A nanobody against a PqqD family peptide chaperone

The surface this nanobody covers combines an exposed strand edge with the face of a neighbouring helix. It belongs to the HPr-rel-A system PqqD family peptide chaperone of a Bacteroidales bacterium, and the sequence used may be one domain of that protein. All structures and binding outcomes here are computed, and none comes from an experiment.

Target: MKVNQSIAISENGFIFNPITGDTFTLNDSGFQILTMLKSGKSQDEIKDKLLSEYEVDELVLERYLQDFISDLKRNNLLLEE

Starting nanobody: QVQLQESGGGLVQAGGSLRLSCAASGRTSSVKTMGWFRQAPGKEREFVAAINLSDDSTYDADSVKGRFAISRDNAKNTVYLQMNSLKPEDTAVYYCAASDLLLLSLNERNYDYWGQGTQVTVSS

Here is the predicted structure of the unmutated complex.
């Protein structure tokens, strides 16, 4: 999976998809996740990094990541392979 | 299914305040974000504010930033819009909306559930 190179990502966490016209805003953790996906990190690598930075249960975080990635794919922000 | 019910609209003078409520019922466990849109006569529906229910992070449209605040009741599936320093241009039907996305969308197309709307009228 690969971050769609057509989207605009701001430092403030705004995402604009010029193909769909959609605008999204990300919280701090969402921006971190998207940045790590763009750099080529796996879901497991992202999970391990976030567990080191946040006080969160591992299973809760894993489900959150699965849902977040699915949402990115549904909105053409992350491309399927 | 998720049902949304707005309340709290009405007539208010410029400079006044109103608080809108949106109660969610039904299969609300799938709802990840909630927000408010508004539509003035002859205009397209526009984004006002939204909240991410996972961490209570929020985003307000520039036109209402500093005057409106979105919040929720953690014990209930209810979202509020506190509207202060109201202006005549805030006159609109205000709609509550809900989405199963963890992404806060500024676009109405990404919200799956909608209330019927509540009228807010701001007189000079």
């Amino acid at each position: 999976m690969k971050v769609n190179q057509s989207i605009a990502i701001s430092e403030n966490g705004f995402i604009f998809n010029p193909i769909t016209g959609d605008t999204f805003t990300l919280n701090d953790s969402g921006f971190q996740i998207l940045t790590m996906l763009k750099s080529g990190k796996s879901q497991d690598e992202i999970k391990d990094k976030l567990l080191s930075e946040y006080e969160v249960d591992e299973l809760v975080l894993e489900r959150y990541l699965q849902d977040f990635i699915s949402d990115l794919k549904r909105n053409n922000l992350l491309l399927e392979e | 299914q998720v049902q949304l019910q707005e309340s709290g609209g009405g007539l208010v003078q410029a400079g006044g305040s109103l608080r809108l409520s949106c109660a969610a019922s039904g299969r609300t466990s799938s709802v990840k974000t909630m927000g408010w849109f508004r539509q003035a006569p002859g205009k397209e529906r526009e984004f006002v504010a939204a909240i991410n229910l996972s961490d209570d992070s929020t985003y307000d449209a520039d036109s209402v930033k500093g005057r409106f605040a979105i919040s929720r009741d953690n014990a209930k599936n209810t979202v509020y819009l506190q509207m202060n320093s109201l202006k005549p241009e805030d006159t609109a039907v205000y709609y509550c909306a809900a989405s199963d996305l963890l992404l806060l969308s500024l676009n109405e197309r990404n919200y799956d559930y909608w209330g019927q709307g509540t009228q807010v009228t701001v007189s000079s």

Residues are numbered sequentially along each chain, without an antibody numbering scheme. The binder's CDR3 pairs its backbone with target strand residues T23 and T25 and reaches the helix around Y64, F68 and D71, while CDR2 lies near target F14 and N27. Every mutation is in the binder, and each mutant is compared with the working design, the best so far.

The first mutant combines N52->I and Y59->D in CDR2 with N107->S in CDR3. N52 grazes target N27, Y59 rests on target F14 and T25, and N107 lies against target D22 while hydrogen bonding to the T23 backbone. The predicted effect is strongly negative. No reliable pose emerges, and the blame cannot be apportioned.

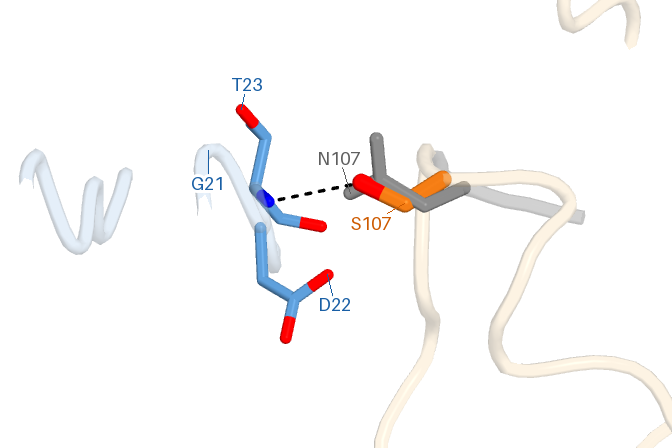
N107->S near target G21, D22 and T23, with the old side chain gray, the new one orange and target residues blue. Here and below, any dashes link polar atoms that lie close in one sampled model; the description keeps to bonds found in a majority of the models.

Y59->W, L103->G and N110->D come together. Besides Y59, they replace a leucine nestled among target F24, F68, D71 and L72, and an asparagine that touches F24 and hydrogen bonds to D22. This is expected to hurt badly, and the complex cannot be placed with confidence. Glycine may leave a hydrophobic cavity, and aspartate may repel target D22.

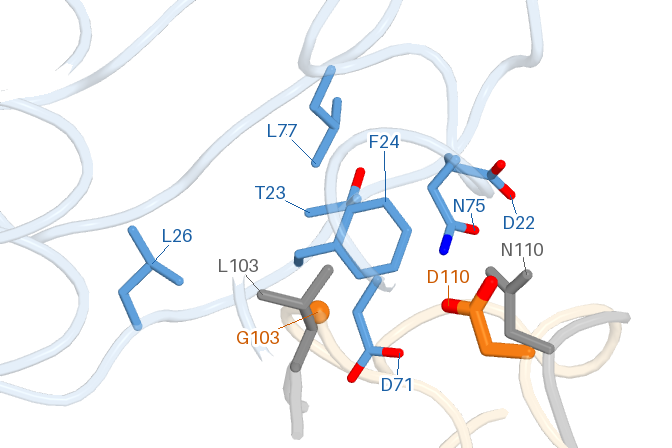
L103->G and N110->D laid onto the earlier pose, with target residues including D22, F24 and D71.

D55->A alters the CDR2 residue that hydrogen bonds to target N27. The predicted effect is negative. Alanine only brushes N27, and its inability to accept a side-chain hydrogen bond probably explains the loss.

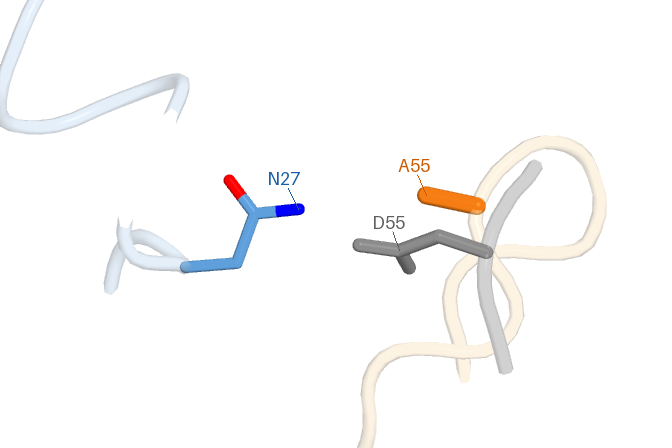
D55->A beside target N27.

Nearby, S57->G removes a side chain in light contact with target N27. It is expected to hurt. Glycine makes no lasting contact, and it may also loosen the loop.

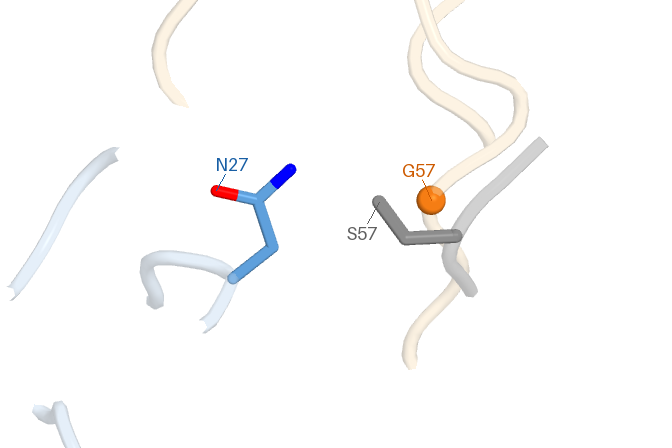
S57->G beside target N27.

D55->N, L103->I and N107->H change the partner of target N27, the leucine between strand and helix, and the partner of the target T23 backbone. Their predicted effect is sharply negative. N55 and H107 keep only glancing contacts, while I103 touches target F24, L26 and F68. The two lost hydrogen bonds are plausible causes, though no mutation is isolated.

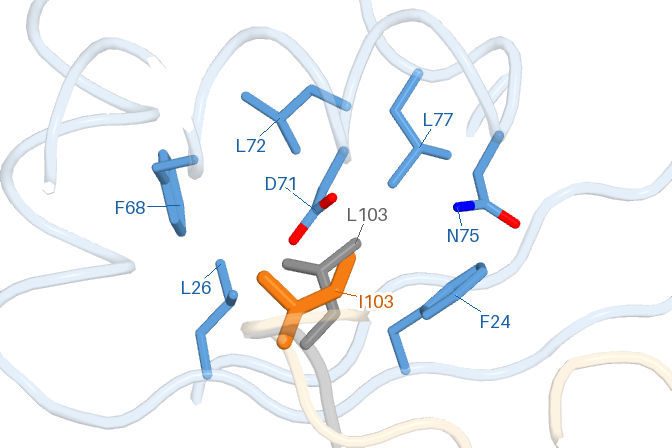
L103->I among target residues including F24, L26, F68 and L72.

Y59->M alone replaces the ring that covers target F14 and T25. It is expected to hurt severely, and no dependable pose remains. A flexible chain, although hydrophobic, apparently cannot stand in for the flat face of tyrosine.

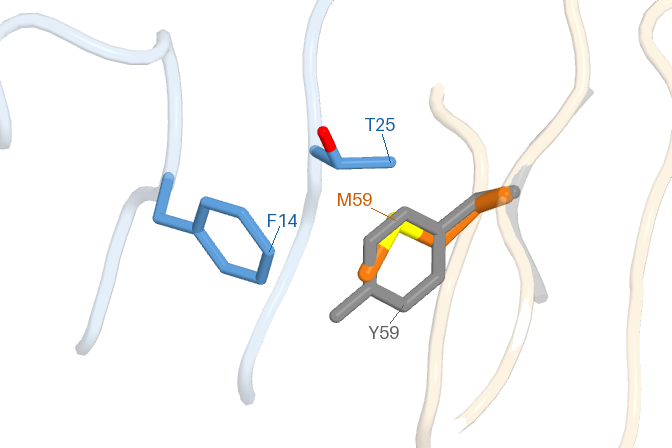
Y59->M near target F14 and T25.

Another mutant carries L102->F, L106->R and N110->K. L102 lies on target Y64, D67 and F68, L106 pairs with target T23, and N110 bonds to target D22. The predicted effect is heavily negative. Without a credible pose, crowding at the helix and charge on the strand are only possible explanations.

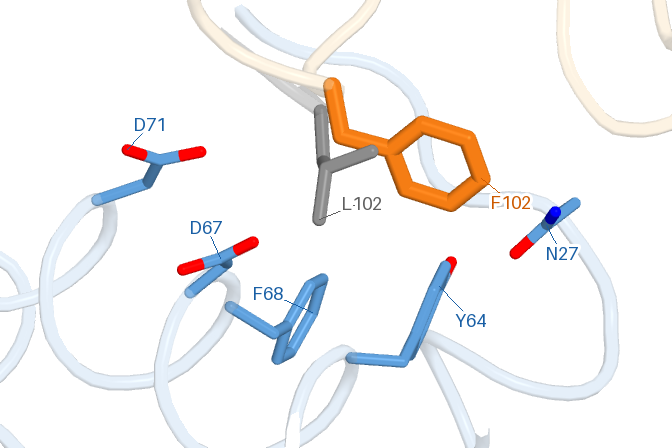
L102->F laid onto the earlier pose, near target Y64, D67, F68 and D71.

Y59->F, N107->S and N110->Q are conservative changes to residues touching target F14, T25, D22, T23 and F24. Together they are expected to hurt. Yet F59 and S107 preserve the old contacts, and Q110 keeps its bond to target D22 and adds one to N75. The contacts do not explain this result.

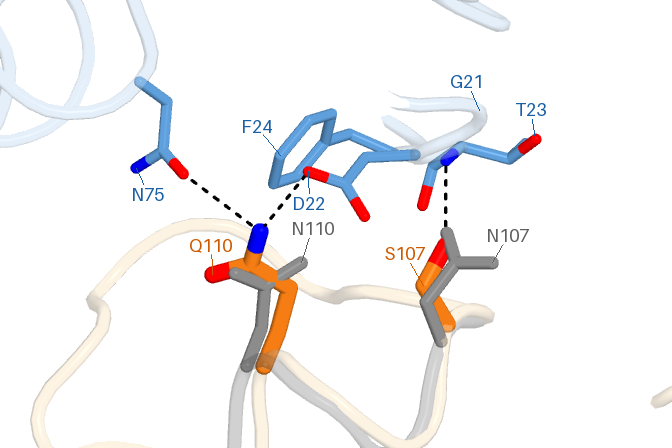
N110->Q and N107->S near target D22, T23, F24 and N75.

In CDR1, S30->G changes a residue with no persistent target contact. The predicted effect is neutral. Glycine also stays clear of the target, and the working design keeps serine.

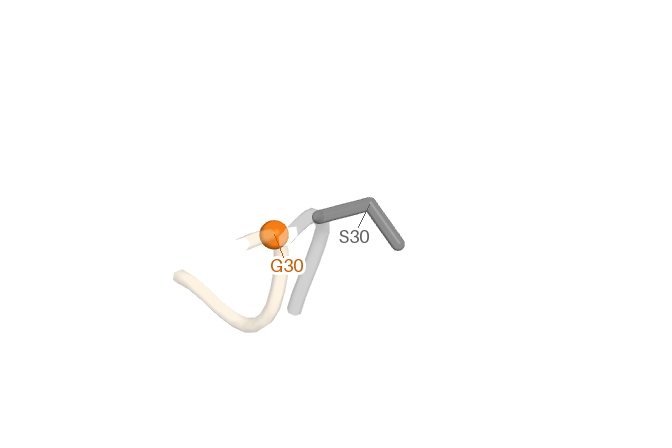
S30->G, with no target residue close enough to draw.

D100->Y replaces the CDR3 aspartate that forms a salt bridge with target R74. The predicted effect is negative. Tyrosine merely skims target D71 and R74, so it seems to give up the charge pair for a bulky ring that finds little to pack against.

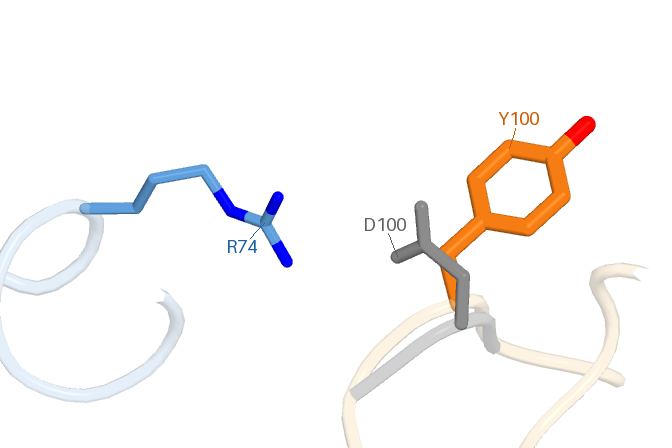
D100->Y beside target R74.

S54->V, L103->I and N110->H alter a serine that grazes target Y64, the leucine against target F24 and F68, and the asparagine bonded to target D22. The combination is expected to help, and it becomes the working design. V54 now packs against target Y64, I103 reaches L26, and H110 lies on D22 and F24 while hydrogen bonding to N75. Binder D55 gains a bond to target Y64, and binder S57 settles against N27. Broader packing may be responsible, but the credit is shared, especially as I103 also appeared in a poor mutant.

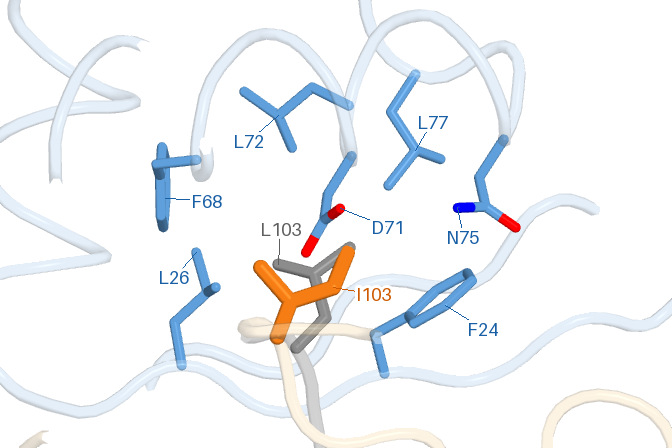
L103->I among target residues including F24, L26, F68 and D71.

T33->S trims a methyl group from a CDR1 residue that makes no steady contact with the target. The predicted effect is positive, and the mutation is kept. S33 makes none either, but binder D55 now packs against target Y64, so the benefit may be an indirect adjustment of the loops.

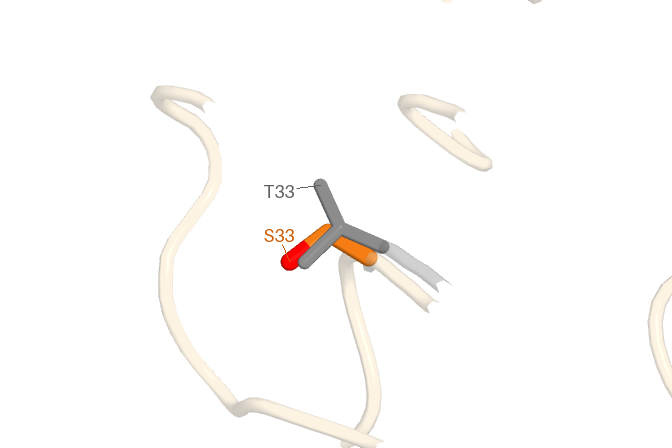
T33->S, with no target residue close enough to draw.

D100->G, I103->F and R109->Y replace the isoleucine between strand and helix and the residues forming salt bridges to target R74 and D22. This mutant is expected to help, and all three mutations are carried forward. F103 keeps touching target F24, L26, F68 and D71 and extends to L72, N75 and L77. Y109 hydrogen bonds to target D22, G100 only brushes D71, and binder L106 gains contact with F14. A better-filled pocket may outweigh the lost salt bridges and the contacts that binder D55 and S57 give up with target Y64 and N27.

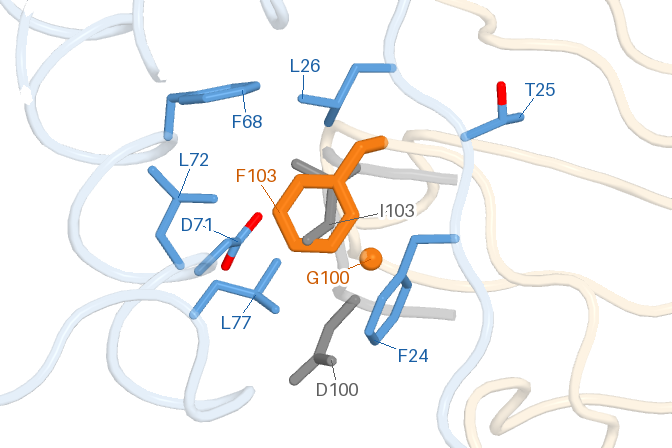
I103->F and D100->G, with target residues including F24, L26, F68, L72 and L77.

D55->Y puts a ring in place of the aspartate still bonded to target N27. The predicted effect is strongly negative. Y55 packs on target Y64 instead, while binder V54 loses that contact and F103 loses target N75. Every replacement tried at 55 forfeits the bond to N27, which suggests that it matters.

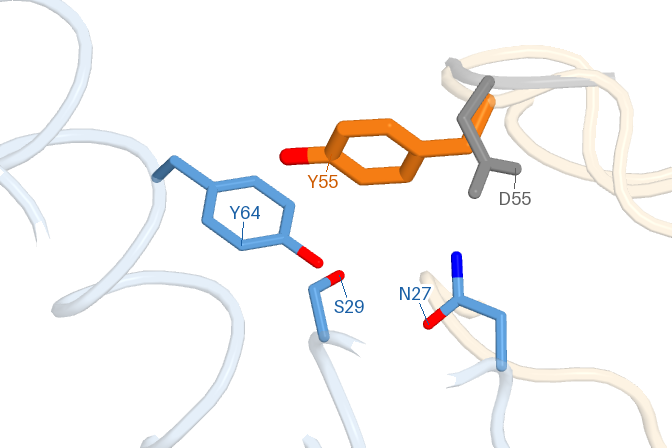
D55->Y near target N27, S29 and Y64.

L104->H changes a residue that meets target T25 through both backbone pairing and packing. It is expected to hurt greatly. The backbone bond survives, but the packing disappears, as do the contacts of binder Y59 with target F14 and F103 with N75. Strand pairing seems to need a well-fitting nonpolar side chain as well.

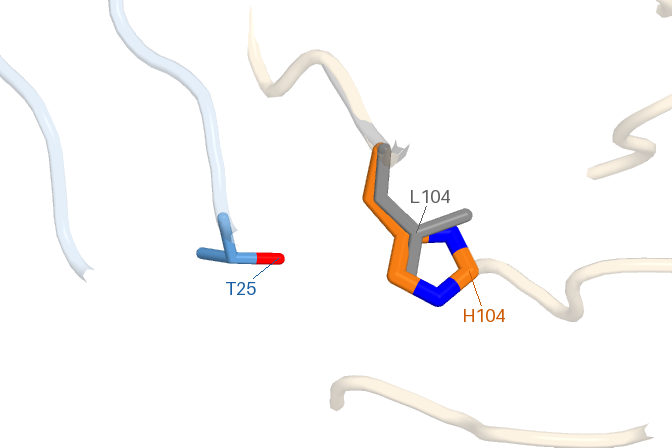
L104->H beside target T25.

L104->I, L106->A and N107->G act along the paired strand, where the old residues touch target T25, F14 and T23 and bond to the backbone of G21 and T23. The predicted effect is severely negative, with no trustworthy pose. Lost side-chain contacts and altered backbone preferences could both contribute.

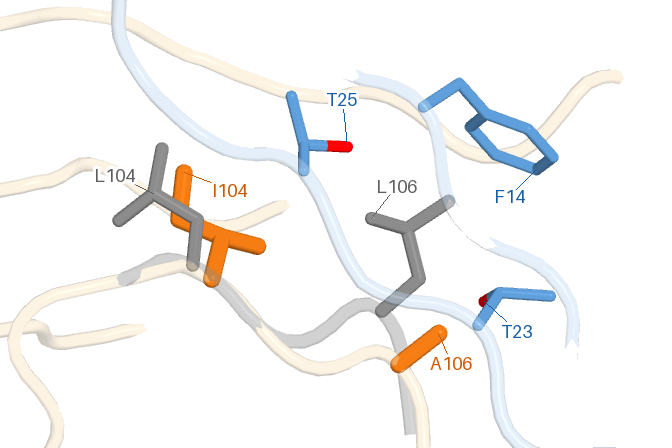
L104->I and L106->A near target F14, T23 and T25.

F103->L restores the starting residue in the pocket lined by target F24, L26, F68 and L72. This is expected to hurt a great deal. Leucine no longer reaches target L26, N75 or L77, and renewed contacts of binder D55 with target Y64 and S57 with N27 do not compensate. This single mutation supports the idea that, in this design, the larger ring fills the pocket better.

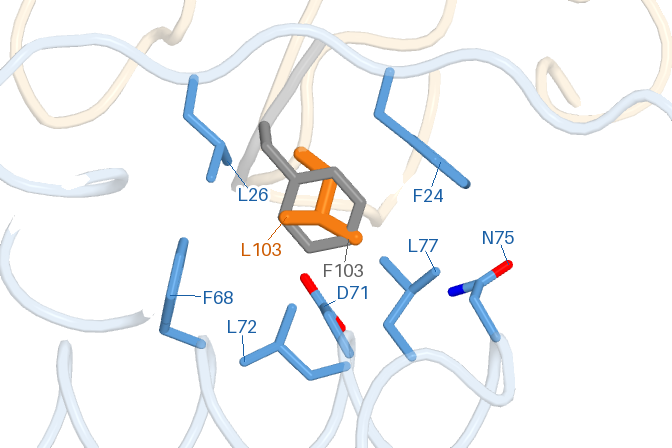
F103->L among target residues including F24, L26, F68, N75 and L77.

L101->Q, L104->K and L106->K replace leucines resting on target D71, T25, and F14 and T23, respectively. The predicted effect is strongly negative, and no convincing pose is found. Polar and charged groups probably suit these packing sites poorly, though their separate effects are unknown.

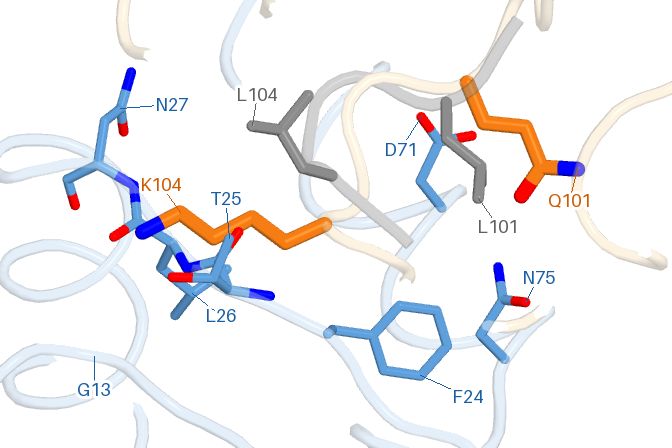
L101->Q and L104->K laid onto the earlier pose, with target residues including F24, T25 and D71.

The best design therefore carries T33->S, S54->V, D100->G, L103->F, R109->Y and N110->H. It is predicted to bind far better than the starting nanobody, with a confidently modelled interface.

Final nanobody: QVQLQESGGGLVQAGGSLRLSCAASGRTSSVKSMGWFRQAPGKEREFVAAINLVDDSTYDADSVKGRFAISRDNAKNTVYLQMNSLKPEDTAVYYCAASGLLFLSLNEYHYDYWGQGTQVTVSS

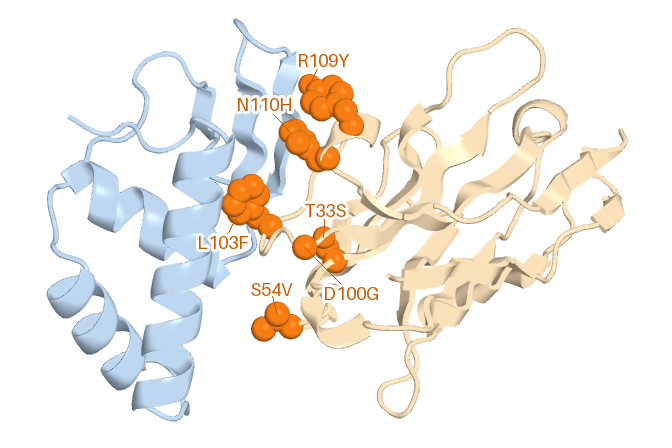
The final complex, with the target pale blue, the binder pale orange and side chains that differ from the start as orange spheres.

Against this target, the predictions favor a hydrophobic CDR3 that pairs with the exposed strand and fills the pocket beside it. Binder position 103 does best with phenylalanine, reaching target F24, L26, F68, L72 and L77. Leucine suits 104 on target T25. The leucines at 101 and 102 on the helix and at 106 on the strand also remain, although they were changed only in combinations.

Around this core, the predictions favor tyrosine at binder 59 over target F14 and T25, aspartate at 55 facing N27, and serine at 33 and 57. V54 against target Y64 and the polar contacts of N107, Y109 and H110 around target D22 and N75 belong to the best design without being individually tested. The starting salt bridges appear dispensable when other contacts improve. The changes to avoid are a smaller side chain at 103, polar or charged replacements for the strand-pairing leucines, loss of the ring at 59, and loss of the hydrogen bond to target N27.